Biochemist: A glutamate on a target helix sits between two arginines and two phenylalanines of our nanobody. The target is a bacterial addiction module antidote protein of the HigA family.

Target sequence: MKAKKLSPVHPGEVLLEEFLLPLGLSQNRLALDIGVPARRINEIVHEKRAVTADTALRLARYFNMSAQFWSGLQMDYDLDMAEDRLASRLDREVRPRAA

Starting nanobody: QGQLVESGGGLVQPGGSLRLSCADAGDLFGRSFLAWYRQAPGKERELVARIFTEGETVYADFVKGRFTISRDNAKSTLYLQMNSLKPEDTAMYYCARRIPGSFYNAYWGQGTRVTVSA

In silico complex, binder last:
């Protein structure tokens, strides 16, 4: 693969690279069409804002897909980021049950 | 070697059908976002359809229910069923693969030509 180490996938990357750019859809047009401020879309695309349930439902209706698609991406991203941050702490602080 | 290979293109009359296939030898196929793009002479390459790892799909507006994208992870193969073909669908059709966590469309095929004419 071109990338030797894959970074966690933010929903904003997916929104930009797999939806907006291929469909020729601007961030401003999307924001208008789903009824949110343009700043919200911009911050999601720049990975500075999480996709909330509200946003997930709006994107799902707009793109004719499940809200779980968007919420699942956010959940996976959050877990990936947290695992990198918490790795050795979890081993020290959490004792598995029944071990 | 780990290349995308399209097949199934050809000459067909308006109203006809074709099924395009894209074989991928990569071992991360099931974790990949996959797409079909097309490029008509003198035009820019445009998205036709995209399919995600869990089977969610997105279609360009011009498809209007005529095409269906699907994937078979066991065979590492992407498909595009094209029905009700129109002369406007004449183009080179390319498959593309992107692995989540990469900002590049890492791989494109060589394309398969679809010609729709009487």
């Amino acid at each position: 693969m071109k990338a030797k180490k894959l970074s966690p996938v933010h929903p904003g990357e997916v929104l930009l690279e797999e939806f907006l750019l291929p469909l020729g859809l601007s961030q401003n047009r999307l924001a208008l069409d789903i009824g949110v401020p343009a700043r919200r879309i911009n911050e999601i695309v720049h990975e500075k804002r999480a996709v909330t349930a509200d946003t997930a439902l709006r994107l799902a209706r707009y793109f004719n897909m499940s809200a779980q698609f968007w919420s699942g991406l956010q959940m996976d991203y959050d877990l990936d980021m947290a695992e990198d941050r918490l790795a050795s702490r979890l081993d020290r602080e959490v004792r598995p049950r029944a071990a | 070697q780990g290349q995308l290979v399209e097949s199934g293109g050809g000459l067909v009359q308006p109203g006809g059908s074709l099924r395009l296939s894209c074989a991928d030898a990569g071992d991360l196929f099931g974790r990949s976002f996959l797409a079909w793009y097309r490029q008509a002479p003198g035009k820019e390459r445009e998205l036709v359809a995209r399919i995600f790892t869990e089977g969610e799909t997105v279609y360009a507006d011009f498809v209007k229910g005529r095409f269906t994208i699907s994937r078979d992870n066991a065979k590492s193969t992407l498909y595009l069923q094209m029905n009700s073909l129109k002369p406007e669908d004449t183009a080179m059709y390319y498959c593309a693969r992107r692995i989540p966590g990469s900002f590049y469309n890492a791989y494109w095929g060589q394309g398969t030509r679809v010609t729709v004419s009487a």

What surrounds that glutamate?

Structural biologist: It is Glu18, numbering each chain sequentially rather than by an antibody scheme. It forms an acidic patch with target Glu13 and Glu17, beside a hydrophobic surface including Phe19, Leu23, Met65 and Phe69. All structures and outcomes here are computed, with effects judged by comparing predicted interfaces rather than by measurement.

Biochemist: What does the nanobody mutant R98W/S102G do?

Structural biologist: In CDR3, Arg98 forms salt bridges with target Glu13 and Glu18, while Ser102 grazes target Leu6 and Glu13. Predicted affinity falls sharply, and no reliable pose emerges. Lost charge pairing is a plausible cause, though the replacements are not separated here.

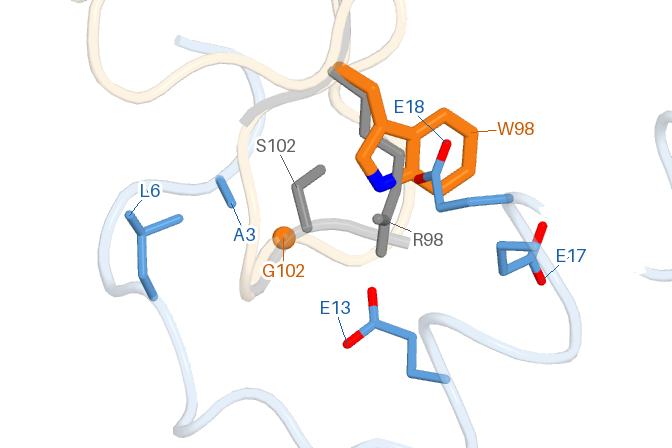
R98W/S102G overlaid on the earlier pose near target Glu13, Glu17 and Glu18, with old side chains gray, new ones orange and target residues blue. Dashes in these pictures mark polar contacts in a single prediction; a bond that most other predictions lack is treated as absent in the text.

Biochemist: And V58W/Y104G?

Structural biologist: Val58 in CDR2 rests against target Phe19 and Leu23; Tyr104 in CDR3 has no steady partner. The modelled interface improves greatly, making this the running best. Trp58 keeps those contacts, reaches target Met65 and hydrogen-bonds to the target's Phe63 backbone, while the Gly104 backbone bonds to target Glu17. Fuller hydrophobic packing and a closer-fitting loop may both contribute.

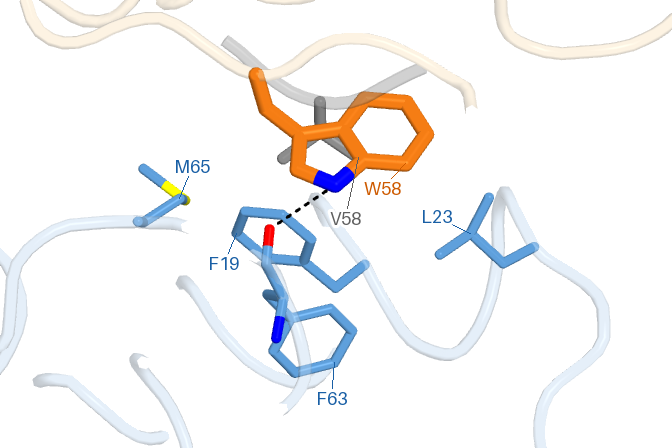
V58W with target Phe19, Leu23, Phe63 and Met65.

Biochemist: What about L28Q/F33H in CDR1?

Structural biologist: Leu28 makes no lasting contact, and Phe33 lies against target Val14 and Glu18. The pair is predicted to destabilize the complex severely. Without a dependable pose, the cause stays unclear.

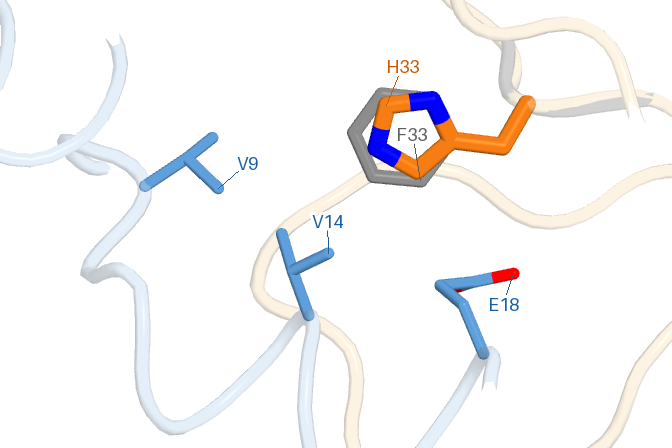
F33H overlaid on the earlier pose near target Val9, Val14 and Glu18.

Biochemist: How does R31K/E56D/G101K/G104D compare?

Structural biologist: Arg31 touches target Leu6, and Glu56 contacts target Met65, Ser66 and Phe69. The Gly101 and Gly104 backbones bond to target Glu13 and Glu17, respectively. Predicted affinity is essentially unchanged, so the running best stays. Lys101 adds packing and salt bridges to target Glu13 and Glu47, but Lys31 and Asp104 disengage, and Asp56 keeps only target Phe69. Gains and losses may cancel.

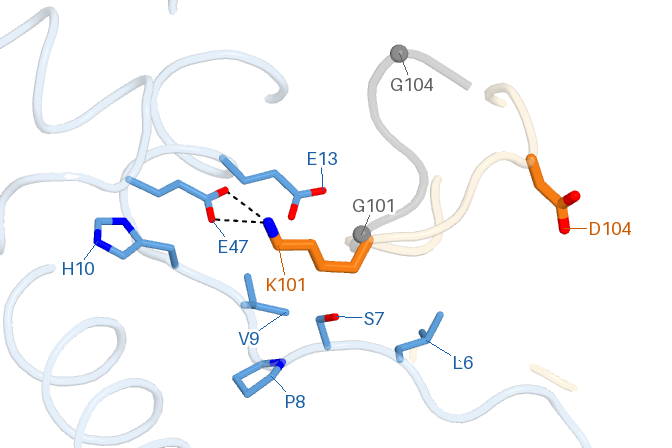
G101K/G104D with target Ser7, Pro8, Val9, Glu13 and Glu47.

Biochemist: What happens with E56L/R98N?

Structural biologist: Glu56 hydrogen-bonds to the target's Ser66 backbone, and Arg98 pairs with target Glu13 and Glu18. This mutant is predicted to weaken binding greatly and cannot be placed with confidence. Leucine's side chain cannot hydrogen-bond and asparagine has no charge, so either could be responsible.

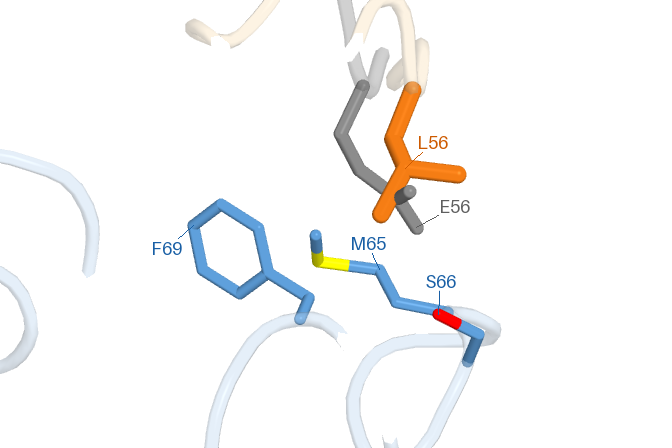
E56L with target Met65, Ser66 and Phe69.

Biochemist: And R31L/R50G/F52V/R98F?

Structural biologist: Arg31 touches target Leu6, Arg50 and Arg98 both pair with target Glu18, and Phe52 spans the hydrophobic surface. The modelled interface deteriorates badly. In a different pose, Leu31 retains its contact, Gly50 hardly reaches Glu18, Val52 meets only target Val14, and Phe98 lies against target Glu17, Glu18 and Pro22. That packing probably cannot repay the lost salt bridges and aromatic coverage.

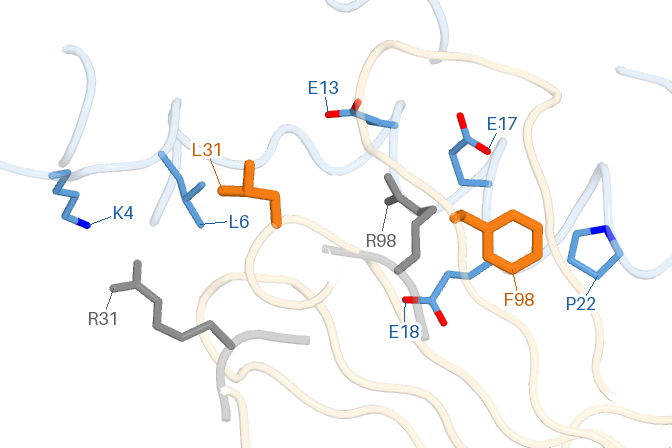
R31L/R98F with target Leu6, Glu13, Glu17, Glu18 and Pro22.

Biochemist: What does W58L do alone?

Structural biologist: Trp58 contacts target Phe19, Leu23 and Met65 and bonds to the Phe63 backbone. Predicted affinity falls. Leucine retains only Phe19 and Leu23, suggesting that tryptophan's reach and ring NH are useful here.

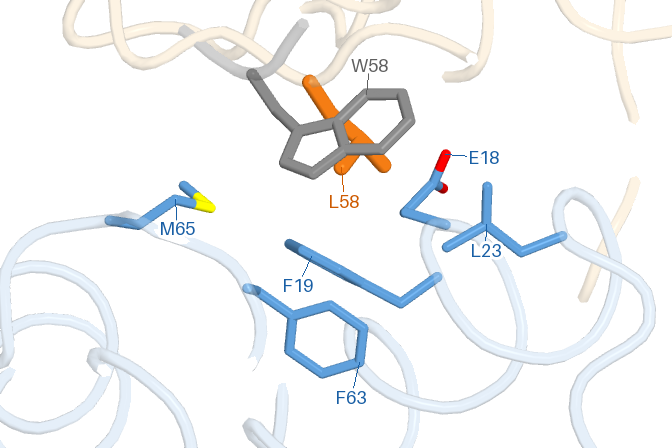
W58L with target Phe19, Leu23, Phe63 and Met65.

Biochemist: And L34M/E54N/W58L/F103R?

Structural biologist: Leu34 and Glu54 lack steady contacts, Trp58 sits as just described, and Phe103 leans on target Glu13. The combination is predicted to stabilize the complex and becomes the running best. Arg103 bonds through its backbone to Glu13 and forms a salt bridge with target Glu47. Asn54 brushes target Ser66 and Phe69, and Met34 stays unengaged. Since Leu58 alone is unfavorable, the others apparently outweigh it, perhaps through the added charge pair.

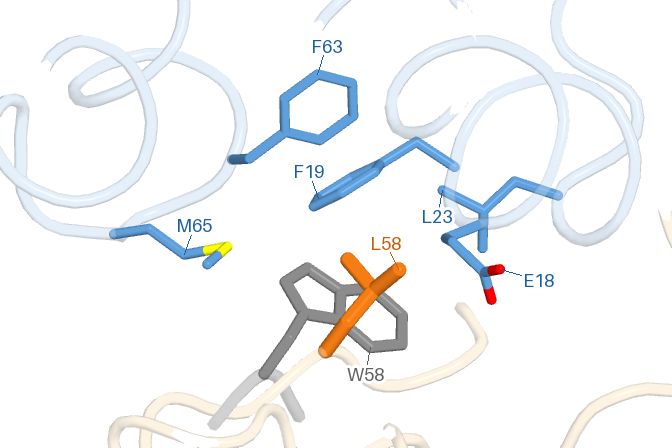
W58L beside target Glu18, Phe19, Leu23, Phe63 and Met65.

Biochemist: From there, what about E56F/R103Y?

Structural biologist: Glu56 now hydrogen-bonds to both backbone and side chain of target Ser66, and Arg103 engages target Glu13 and Glu47. Predicted affinity drops steeply, leaving no trustworthy pose. The aromatic rings presumably cannot stand in for those charged groups.

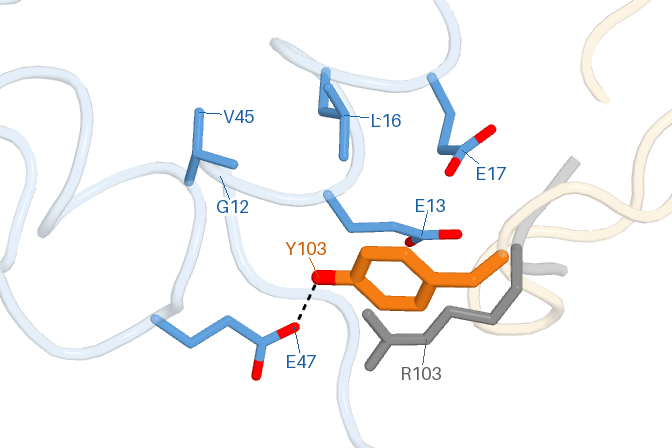
R103Y with target Glu13, Leu16, Glu17 and Glu47.

Biochemist: How does F33W/N54E/S102A/R103G fare?

Structural biologist: Phe33 covers target Val14 and Glu18, and Asn54 skims target Ser66 and Phe69. The Ser102 and Arg103 backbones bond to target Glu13, with Arg103 also reaching target Glu47. The modelled interface deteriorates greatly. The pose shifts, and although Trp33 keeps the same partners, Glu54 and Gly103 disengage and Ala102 only grazes target Leu6. A loosened CDR3 may be the main cost.

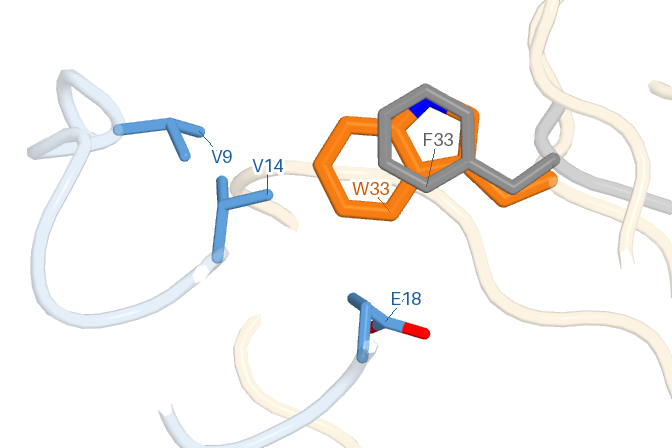
F33W with target Val9, Val14 and Glu18.

Biochemist: What about R98W by itself?

Structural biologist: Arg98 bonds to the target's Glu17 backbone and pairs with its Glu18. The replacement is predicted to weaken binding substantially. Tryptophan contacts target Val9 and Val14 and even hydrogen-bonds to Glu18, so positive charge seems to matter more here than added packing.

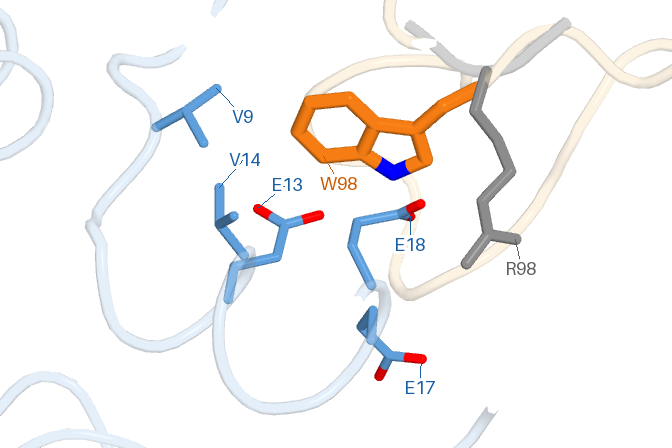
R98W with target Val9, Val14, Glu17 and Glu18.

Biochemist: And L58V/P100Y?

Structural biologist: Leu58 sits against target Phe19 and Leu23, and Pro100 against target Val9. This pair is predicted to destabilize the complex heavily, with no convincing pose. Valine shortens the hydrophobic reach and tyrosine may reshape CDR3, but their shares are unknown.

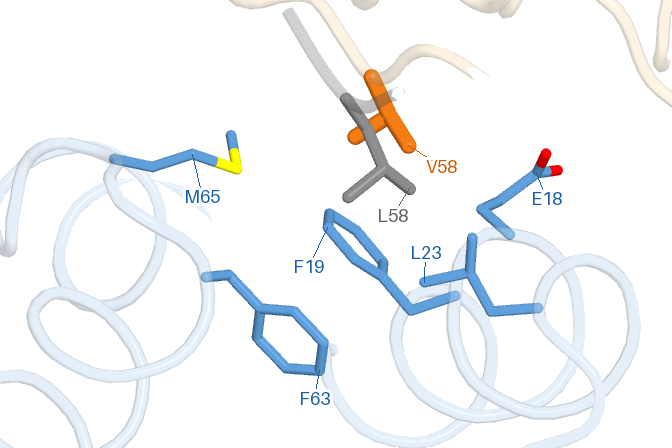
L58V with target Phe19, Leu23, Phe63 and Met65.

Biochemist: What does F33N do?

Structural biologist: Phe33 presses its ring against target Val14 and Glu18. Predicted affinity rises, and this mutant becomes the running best. Asn33 hydrogen-bonds to Glu18, while Arg98 regains its salt bridge to target Glu13 and Leu58 reaches target Phe63. A small amide probably suits the carboxylate better than a ring does. Histidine is polar too, but shaped differently, and its mutant also carries L28Q.

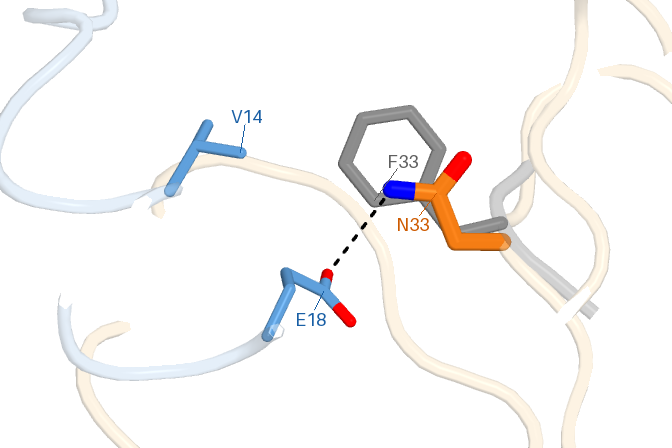
F33N with target Val14 and Glu18.

Biochemist: And E56H?

Structural biologist: Glu56 lies against target Met65 and hydrogen-bonds to target Ser66. The modelled interface deteriorates sharply. Histidine keeps Met65 and the Ser66 backbone bond but loses the serine's side chain, and Gly104 releases target Glu17. A carboxylate is probably the better partner for that hydroxyl.

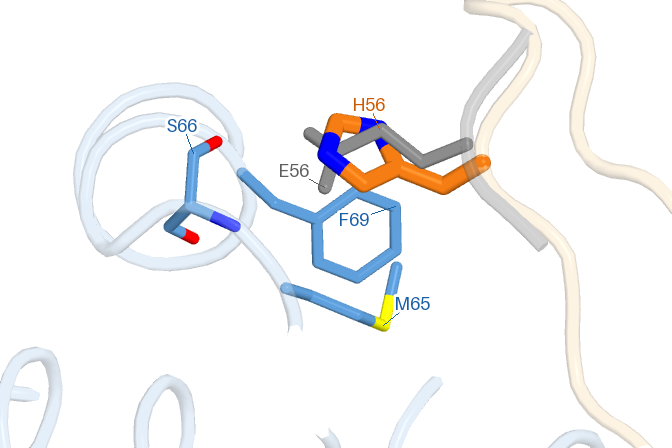
E56H with target Met65, Ser66 and Phe69.

Biochemist: How about P100Y alone?

Structural biologist: Pro100 now only skirts target Val9, Val14 and Glu13. Predicted affinity falls a long way. Tyrosine packs against both valines, but the Arg103 backbone loses its bond to Glu13. Proline's value may lie in shaping the loop.

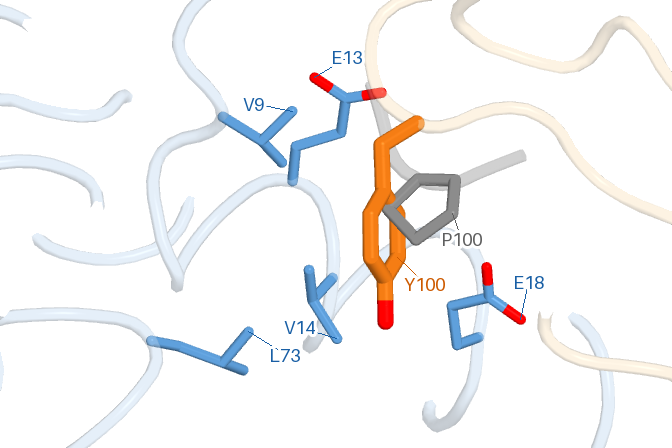
P100Y with target Val9, Glu13 and Val14.

Biochemist: And E56Y/T57I/R98H/G104K?

Structural biologist: Glu56 holds target Ser66, Thr57 brushes target Met65, Arg98 bridges target Glu13 and Glu18, and Gly104 bonds to target Glu17. Together the replacements are predicted to weaken binding severely. Tyr56 packs against target Met65 and Phe69 without hydrogen bonds, His98 bonds to Glu18 without salt bridges, and Ile57 and Lys104 find no steady partner. The accumulated polar losses are the likely cause.

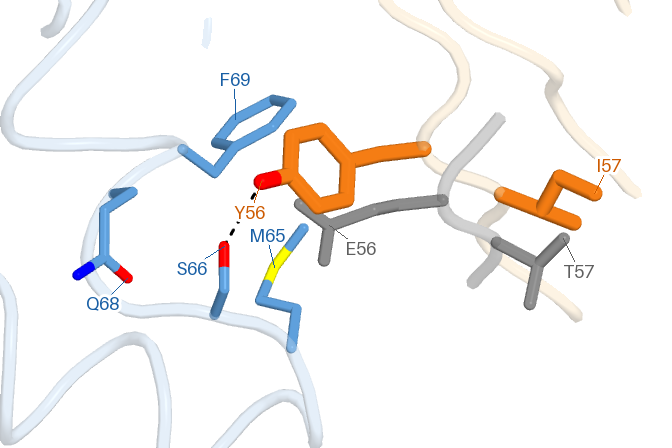
E56Y/T57I with target Met65, Ser66, Gln68 and Phe69.

Biochemist: Which design ranks highest overall?

Structural biologist: The one carrying F33N/L34M/E54N/V58L/F103R/Y104G, whose predicted affinity is far above that of the start and whose interface is modelled with confidence.

Its sequence: QGQLVESGGGLVQPGGSLRLSCADAGDLFGRSNMAWYRQAPGKERELVARIFTNGETLYADFVKGRFTISRDNAKSTLYLQMNSLKPEDTAMYYCARRIPGSRGNAYWGQGTRVTVSA

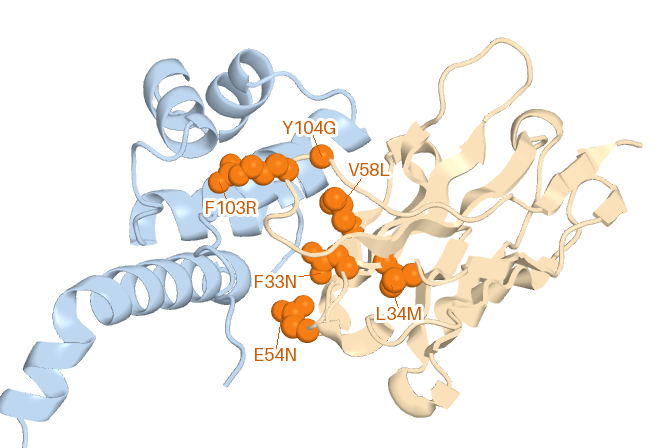
The whole final complex, with the target pale blue, the binder pale orange and side chains differing from the start as orange spheres.

Biochemist: So what does this target want from a binder?

Structural biologist: The predictions favor surrounding target Glu18 with positive charge and hydrogen-bond donors, supplied by binder Arg50, Arg98 and Asn33. They favor a CDR3 that offers its backbone, from positions 101 to 104, to target Glu13 and Glu17, with Pro100 probably setting the shape and Arg103 reaching target Glu47.

For the hydrophobic surface, they favor binder Phe52 and a sizeable nonpolar side chain at position 58, where tryptophan beats leucine in the direct comparison. Framework Tyr37 and Leu47 cover target Pro22, and binder Glu56 holds target Ser66.

The clearest things to avoid are tryptophan at binder position 98, histidine at 56 and tyrosine at 100, each costly alone. In these models, extra bulk is a poor trade for a salt bridge or a well-placed hydrogen bond.